Student: The target is the endoribonuclease YbeY from Levilactobacillus brevis: MDLEIYDKTQDGVPAEHVNLIQDVLQYAGKYLKLADNTEMSVTLMNNEDIHRINQQYRGVDRATDVISFAIEDDDEEAADFPLVMDDELAAEIPENIGDIFVSMDKVAEQADYLGHSYERELGFLVVHGFLHLNGYDHMEPEDEKVMFKLQADILDAYGLKR

The starting design is a 93-residue minibinder: QRRRFKFDFDEDDLEDLFEFLLQLYKKLKKAADEDTDDDYDFIIDAFEDLGEFFDFEEDLEFFEFFFEDDDDDYEYFADYVEHKLRQLEAKLQ

In silico complex, binder last:
């Protein structure tokens, strides 16, 4: 998976945490059997910046921990693409699944009050956003059960325990 | 007889609810991780209080499906309380 990680924090995210995001999301991509040429990005920011994005795009006047922008939710481009594409040809065309925005302030706050390691909380949030980009949601109870179980399974298999 | 606390949580008491759930979460996590019953009475009283204040049919159906293992109630309820803490923290911002 071609994963771009942008650090927009003022003080910079430690390299060990950037590496963790890279490793856990590459693992999650293999777990879901995504094509090797799948593309996505992660943008790391503070509470002030994610608050502004949350208000602008979701109409919610507060900071949040993760925002996911899936390409397939707003993309009419799929209607323009021929539907007679075979699996081998489709695997050769890069597929951008979208972008996630993470507040590193929320990671620290949530790790602290939950009593989790910073690494466990960071992994939890990026996998959560990643699953949203892959079409998992929690709008219906049945879908929510599938998503949460899948998220728990990925984190346990990677080795990030509560 | 143990003393039972009943709370009428309104919108102005969200911070008190958060602190209550956080205390409960920490005790559930300890009970699950250490295989101990040290906080059993607190945990039972807390869930009795929560059962009177939360009426989310979707949440109950979700938890029945997600946690069908009757041998590890502490871990099941720790996950439930963690989920509620995350939802509530988002509202306190």
């Amino acid at each position: 998976m071609d994963l771009e990680i942008y650090d927009k924090t003022q003080d910079g995210v430690p390299a060990e945490h950037v590496n963790l995001i890279q490793d856990v999301l590459q693992y999650a991509g293999k777990y879901l059997k995504l094509a090797d040429n799948t593309e996505m990005s992660v943008t790391l920011m503070n509470n002030e910046d994610i608050h502004r994005i949350n208000q602008q795009y979701r109409g919610v006047d507060r900071a949040t921990d993760v925002i996911s922008f899936a390409i397939e939710d707003d993309d009419e481009e799929a209607a323009d693409f021929p539907l007679v594409m075979d699996d081998e040809l489709a695997a050769e065309i890069p597929e951008n699944i979208g972008d996630i925005f993470v507040s590193m302030d929320k990671v620290a706050e949530q790790a602290d009050y939950l009593g989790h390691s910073y690494e466990r909380e960071l992994g939890f949030l990026v996998v959560h956003g990643f699953l949203h980009l892959n079409g998992y949601d929690h709008m219906e109870p049945e879908d929510e059960k599938v998503m949460f179980k899948l998220q728990a399974d990925i984190l346990d298999a990677y080795g990030l325990k509560r | 007889q143990r003393r039972r606390f009943k709370f009428d949580f309104d919108e102005d008491d969200l911070e008190d609810l958060f602190e209550f759930l956080l205390q409960l979460y920490k005790k559930l996590k300890k009970a699950a991780d250490e295989d101990t019953d040290d906080d059993y009475d607190f945990i039972i009283d807390a869930f009795e209080d929560l059962g009177e204040f939360f009426d989310f049919e979707e949440d109950l159906e979700f938890f029945e499906f997600f946690f069908e293992d009757d041998d590890d109630d502490y871990e099941y309820f720790a996950d439930y309380v963690e989920h509620k803490l995350r939802q509530l923290e988002a509202k306190l911002q």

Where do they meet?

Tutor: The binder's helix 1 rests F18 and L22 on target Y113, and Y25 on target L114. Helix 3 touches target K145. Helix 4 runs across target L114, F124 and F148, with salt bridges to target K106, E121 and R162. All structures and binding effects here are model predictions, and experiments might show something different.

Student: The first step makes three swaps in the binder: F65→W, R86→L and A90→M. What happens?

Tutor: Binding is predicted to weaken greatly. In the parent, the best design so far, F65 touches target K145, R86 pairs with target E121, and A90's backbone hydrogen-bonds to target R62. The variant has no reliable pose, and no single swap can be blamed.

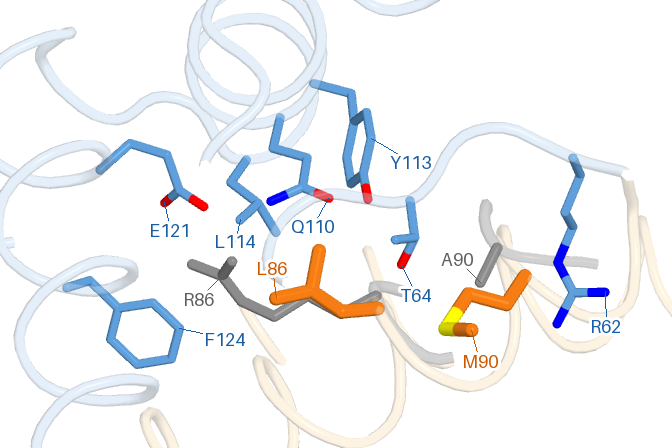
R86→L and A90→M near target R62, L114, E121 and F124, with old side chains gray, new ones orange and target residues blue. Throughout, dashed lines are the polar contacts of just the one model drawn; some don't hold up in repeat predictions, and the text doesn't count them.

Student: What about A90→F alone?

Tutor: The calculation disfavors it. A phenyl ring may be hard to accommodate where alanine lies against the target's R62 loop, but the pose is too uncertain to tell.

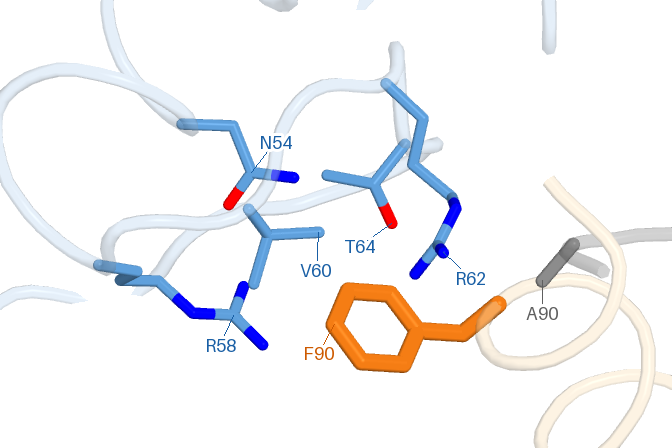
A90→F beside target V60, R62 and T64.

Student: And L85→Y, also on helix 4?

Tutor: That is predicted to destabilize the complex severely. L85 packs against target L114, and with tyrosine no dependable pose emerges. I infer that this greasy spot suits leucine better than a larger ring with a polar tip.

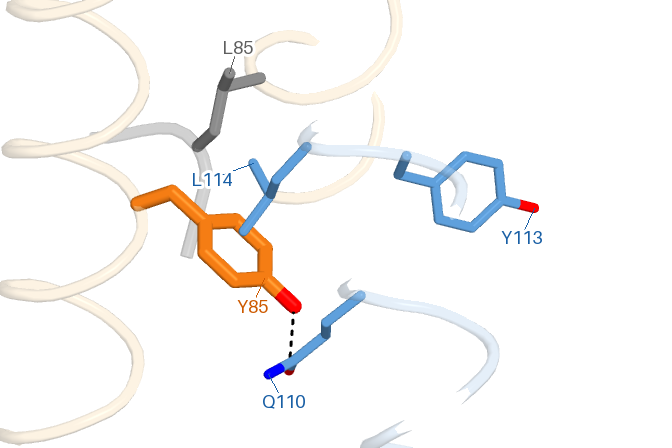
L85→Y with target Q110, Y113 and L114.

Student: Suppose A90→F comes with K91→L.

Tutor: The pair is predicted to bind more weakly. The binder shifts, and F90 lies on target H138 in place of alanine's backbone bond to target R62. K91 only grazed that arginine, and L91 finds no lasting partner. Binder K29 and E82 both lose hold of target L114, which may outweigh the hydrogen bonds gained elsewhere.

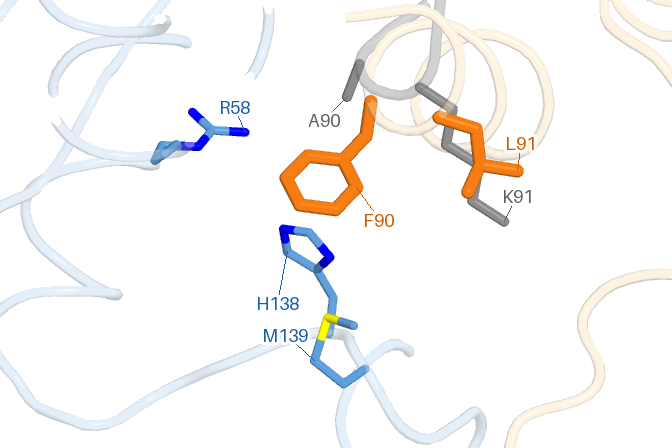
A90→F and K91→L with target R58, H138 and M139.

Student: How do F65→E and D79→M fare together?

Tutor: They are predicted to strengthen binding, and this becomes the parent. Binder 65 gives up its contact with target K145. Position 79 trades a salt bridge to target R162 for packing on target F148, K149 and A152. Flexible, nonpolar methionine suits a surface made of a ring, a methyl and a lysine's carbon chain. That is a plausible source of the gain, though neither swap is tested alone.

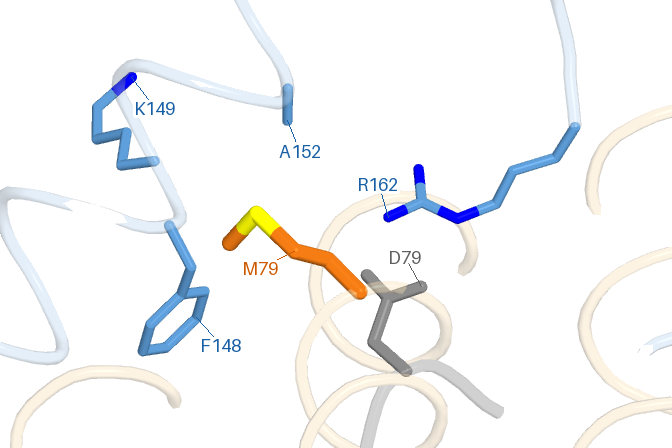
D79→M with target F148, K149, A152 and R162.

Student: Next come Y25→K and E82→T.

Tutor: The calculation strongly disfavors them and cannot place the binder with confidence. In the parent, Y25 lies on target L114, H116 and R162 and hydrogen-bonds to H116, while E82 pairs with R162. Losing a ring and an acid while adding a positive charge near that arginine could be costly, but their shares can't be separated.

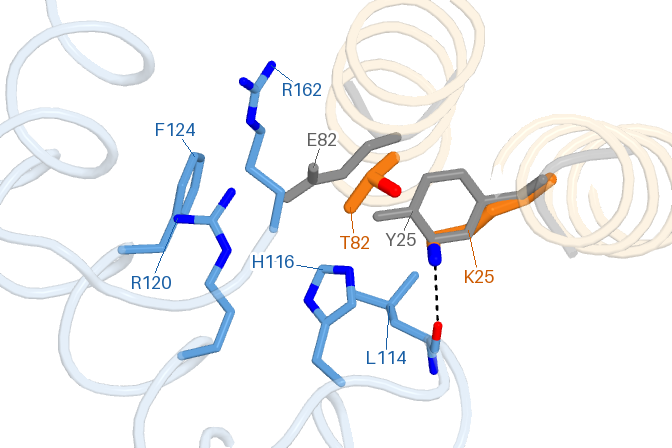
Y25→K and E82→T with target L114, H116, R120 and R162.

Student: What does A78→I do?

Tutor: It is predicted to stabilize the complex, and is carried forward. Both side chains merely brush target R162, so direct contact doesn't explain it. The pose moves: binder D72 and D73 form salt bridges with target K149 and K145, and binder Y76 hydrogen-bonds to target E144. The benefit may lie in how the binder sits.

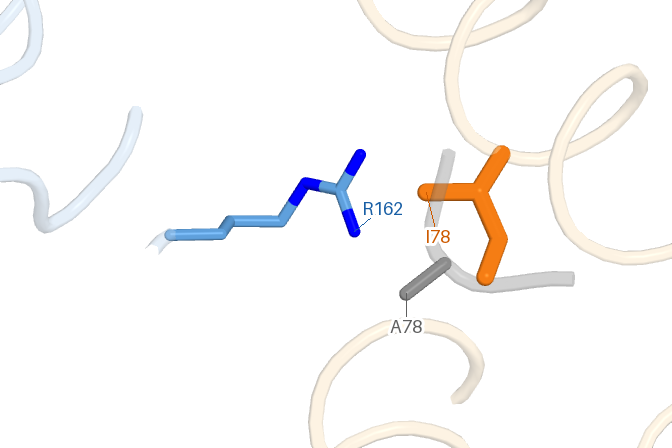
A78→I next to target R162.

Student: Then Y76→I?

Tutor: Predicted binding is essentially unchanged, so the parent stays. Tyrosine packs on target E144, K145 and F148, whereas isoleucine touches target K145 and K149. The hydrogen bond to E144 goes, suggesting it is dispensable or offset by other changes.

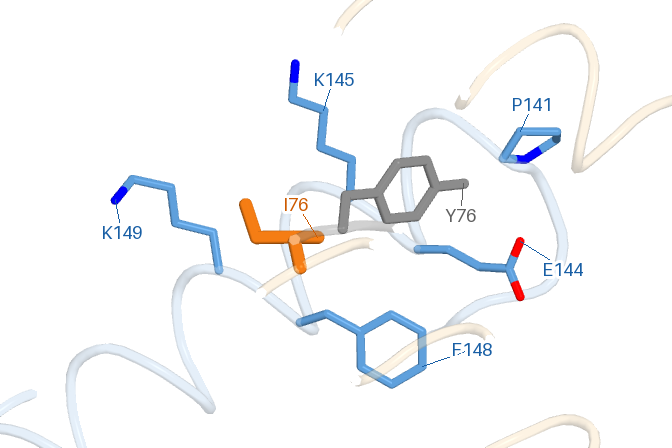
Y76→I with target E144, K145, F148 and K149.

Student: On this parent, what about R2→N with A90→F?

Tutor: Together they are predicted to weaken binding. Binder position 2 loses its contact with target P141, and binder D72 its salt bridge to target K149. Yet F90 packs on target V60, R62, A63 and T64, a loop that alanine hardly reaches. Extra contact is no guarantee: every design with a larger residue at 90 has been disfavored.

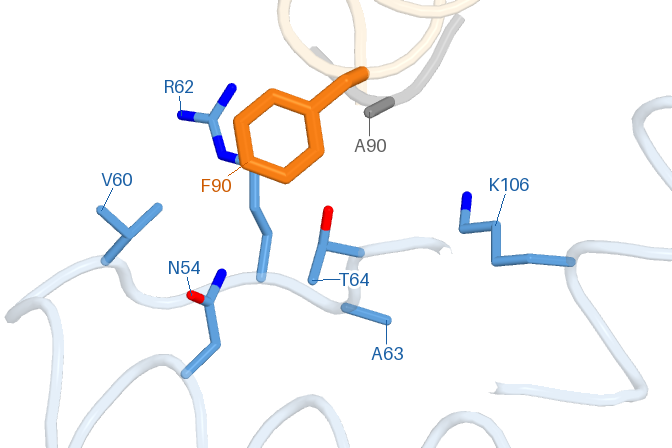
A90→F with target V60, R62, A63 and T64.

Student: Take R2→I, Y76→G and I78→P.

Tutor: This design is predicted to bind far more weakly. Binder positions 2 and 76 let go of the target, while proline, like isoleucine, only skims target R162. The pose shifts, and salt bridges to target K145, K149 and R162 disappear. Glycine loosens helices and proline lacks a backbone hydrogen-bond donor, so I suspect damage to helix 4.

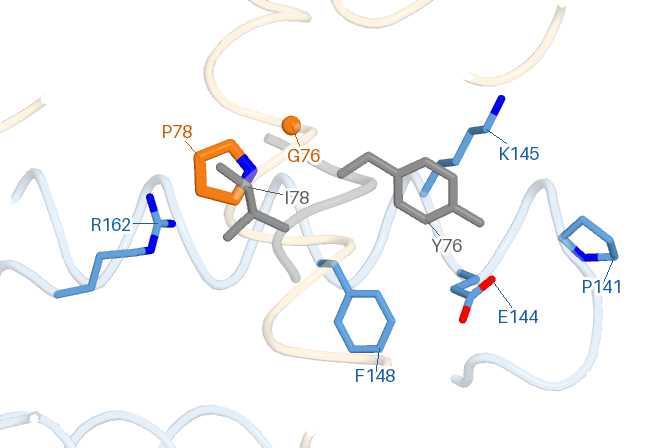
Y76→G and I78→P with target E144, K145, F148 and R162.

Student: Does Q1→S matter?

Tutor: The calculation is indifferent, and the swap is not kept. Neither residue at the binder's tip makes steady contact with the target.

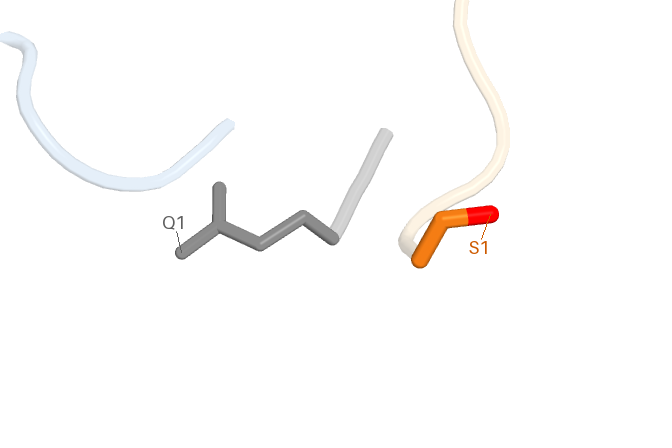
Q1→S, with no target residue near enough to draw.

Student: How about F18→V, D73→V and L85→G?

Tutor: A large destabilization of the complex is predicted, with no trustworthy pose. The parent's F18 rests on target Y113, D73 pairs with target K145, and L85 covers target L114. Any of these losses could matter, though both replacements of L85 now accompany steep drops, consistent with a need for a close fit there.

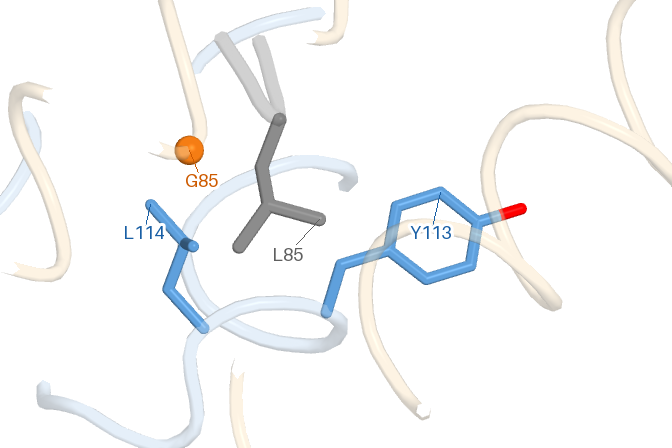
L85→G with target Y113 and L114.

Student: What happens with R86→N?

Tutor: It is predicted to bind about as tightly as the parent. Arginine packs on target Q110, L114 and F124 and forms a salt bridge with target E121. The shorter asparagine keeps only Q110, adding a hydrogen bond to target Y113. Meanwhile, binder E82 switches from target R162 to R120.

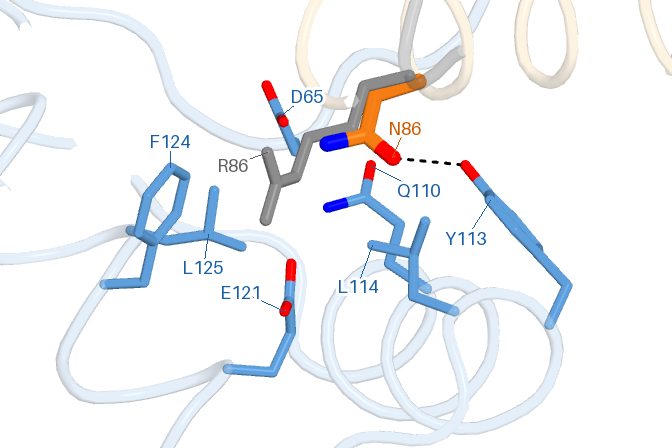
R86→N with target Q110, Y113, L114, E121 and F124.

Student: And R86→K, which retains the charge?

Tutor: Predicted binding stays level, and the parent keeps arginine. Lysine preserves the bridge to target E121 but sits near the like charge of target R120. Since asparagine does as well, positive charge at 86 seems to offer little net benefit.

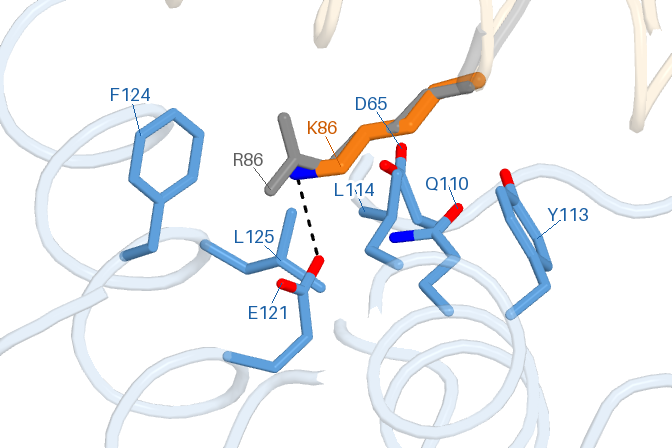
R86→K with target Q110, L114, E121 and F124.

Student: Now consider H83→Y, R86→Y and E89→I.

Tutor: The trio is favored by the calculation and becomes the parent. Y83 extends histidine's contact with target F148 to E144 and K145. Y86 packs among target L114, H116, F124 and F148 and hydrogen-bonds to target E121, a sensible use of a ring with a polar tip. I89 stays on target Y113, dropping both a salt bridge to target K106 and a likely repulsion from target E109.

The pose also shifts: binder L22 reaches target L114, and binder D59 replaces D73 as the partner of target K145. Broader nonpolar packing may explain the gain, but the credit belongs to the three together.

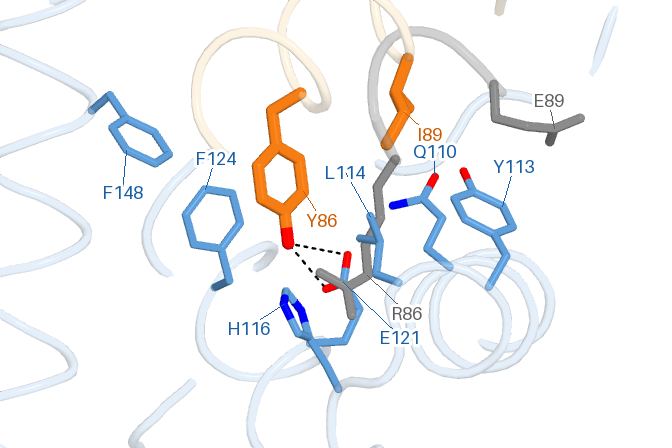
R86→Y and E89→I with target Y113, L114, H116, E121, F124 and F148.

Student: What comes of R2→N with K30→E?

Tutor: There is no appreciable change in predicted binding, so neither is adopted. Both binder positions lack a steady target partner before and after, which probably explains why even a charge reversal passes unnoticed.

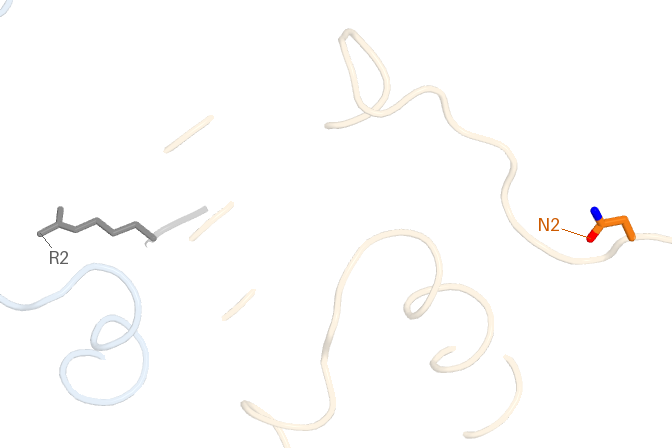
R2→N, with no target residue within drawing range.

Student: And F18→Y with Q93→R?

Tutor: They are predicted to weaken binding sharply. F18 packs on target Y113, but Y18 scarcely meets it. Q93 lies on target T64 and D65 and hydrogen-bonds to target R62 and D65. R93 leaves that loop for target K106 and Y113, while binder I89 moves off Y113. Disruption at either site could be responsible.

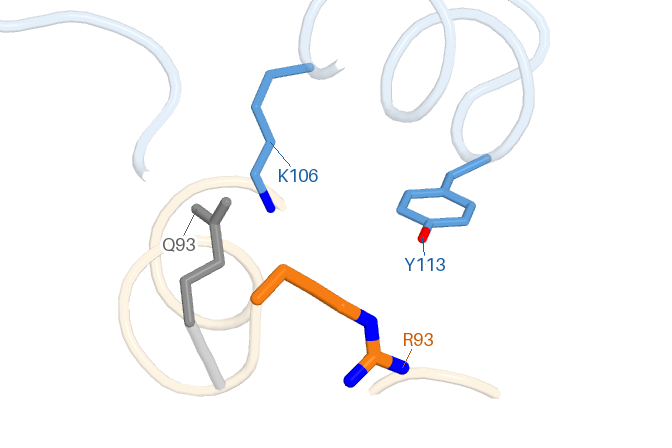
Q93→R with target K106 and Y113.

Student: Which design comes out best overall?

Tutor: The one carrying F65→E, A78→I, D79→M, H83→Y, R86→Y and E89→I. It is predicted to bind much more tightly than the start, with a confidently modelled interface: QRRRFKFDFDEDDLEDLFEFLLQLYKKLKKAADEDTDDDYDFIIDAFEDLGEFFDFEEDLEFFEEFFEDDDDDYEYFIMYVEYKLYQLIAKLQ

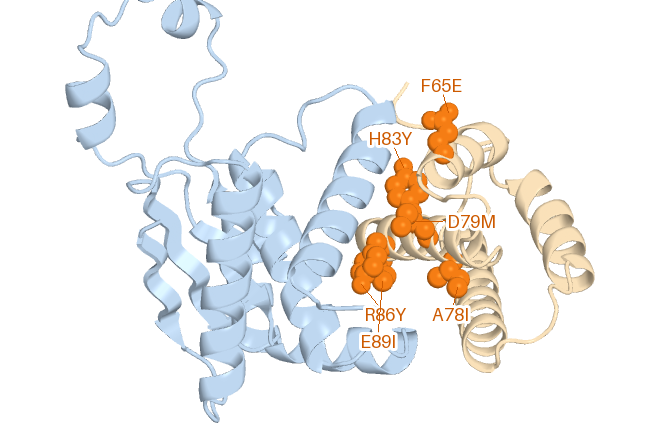
The final complex, with the target pale blue, the binder pale orange and side chains that differ from the start as orange spheres.

Student: So what does this target want from a binder?

Tutor: The predictions favor nonpolar cover for target Y113 and L114, supplied by binder F18, L22, Y25, L85 and I89. They favor designs with tyrosines at 83 and 86, reaching target F148 and, from 86, target F124 and E121. Binder M79, F62, F63 and F66 lie along the target's K145 to K149 stretch, and isoleucine is preferred to alanine at 78.

Around this packing, the favored design places acids at 59 and 82, facing target K145 and the R120 and R162 pair, and glutamine at 93 against the target's R62 to D65 loop. Individual salt bridges often look exchangeable.

The calculations argue against bulk at 90 and tyrosine at 85. On the less certain evidence of combined swaps, they also disfavor glycine or proline in helix 4 and replacing F18, Y25, E82 or Q93.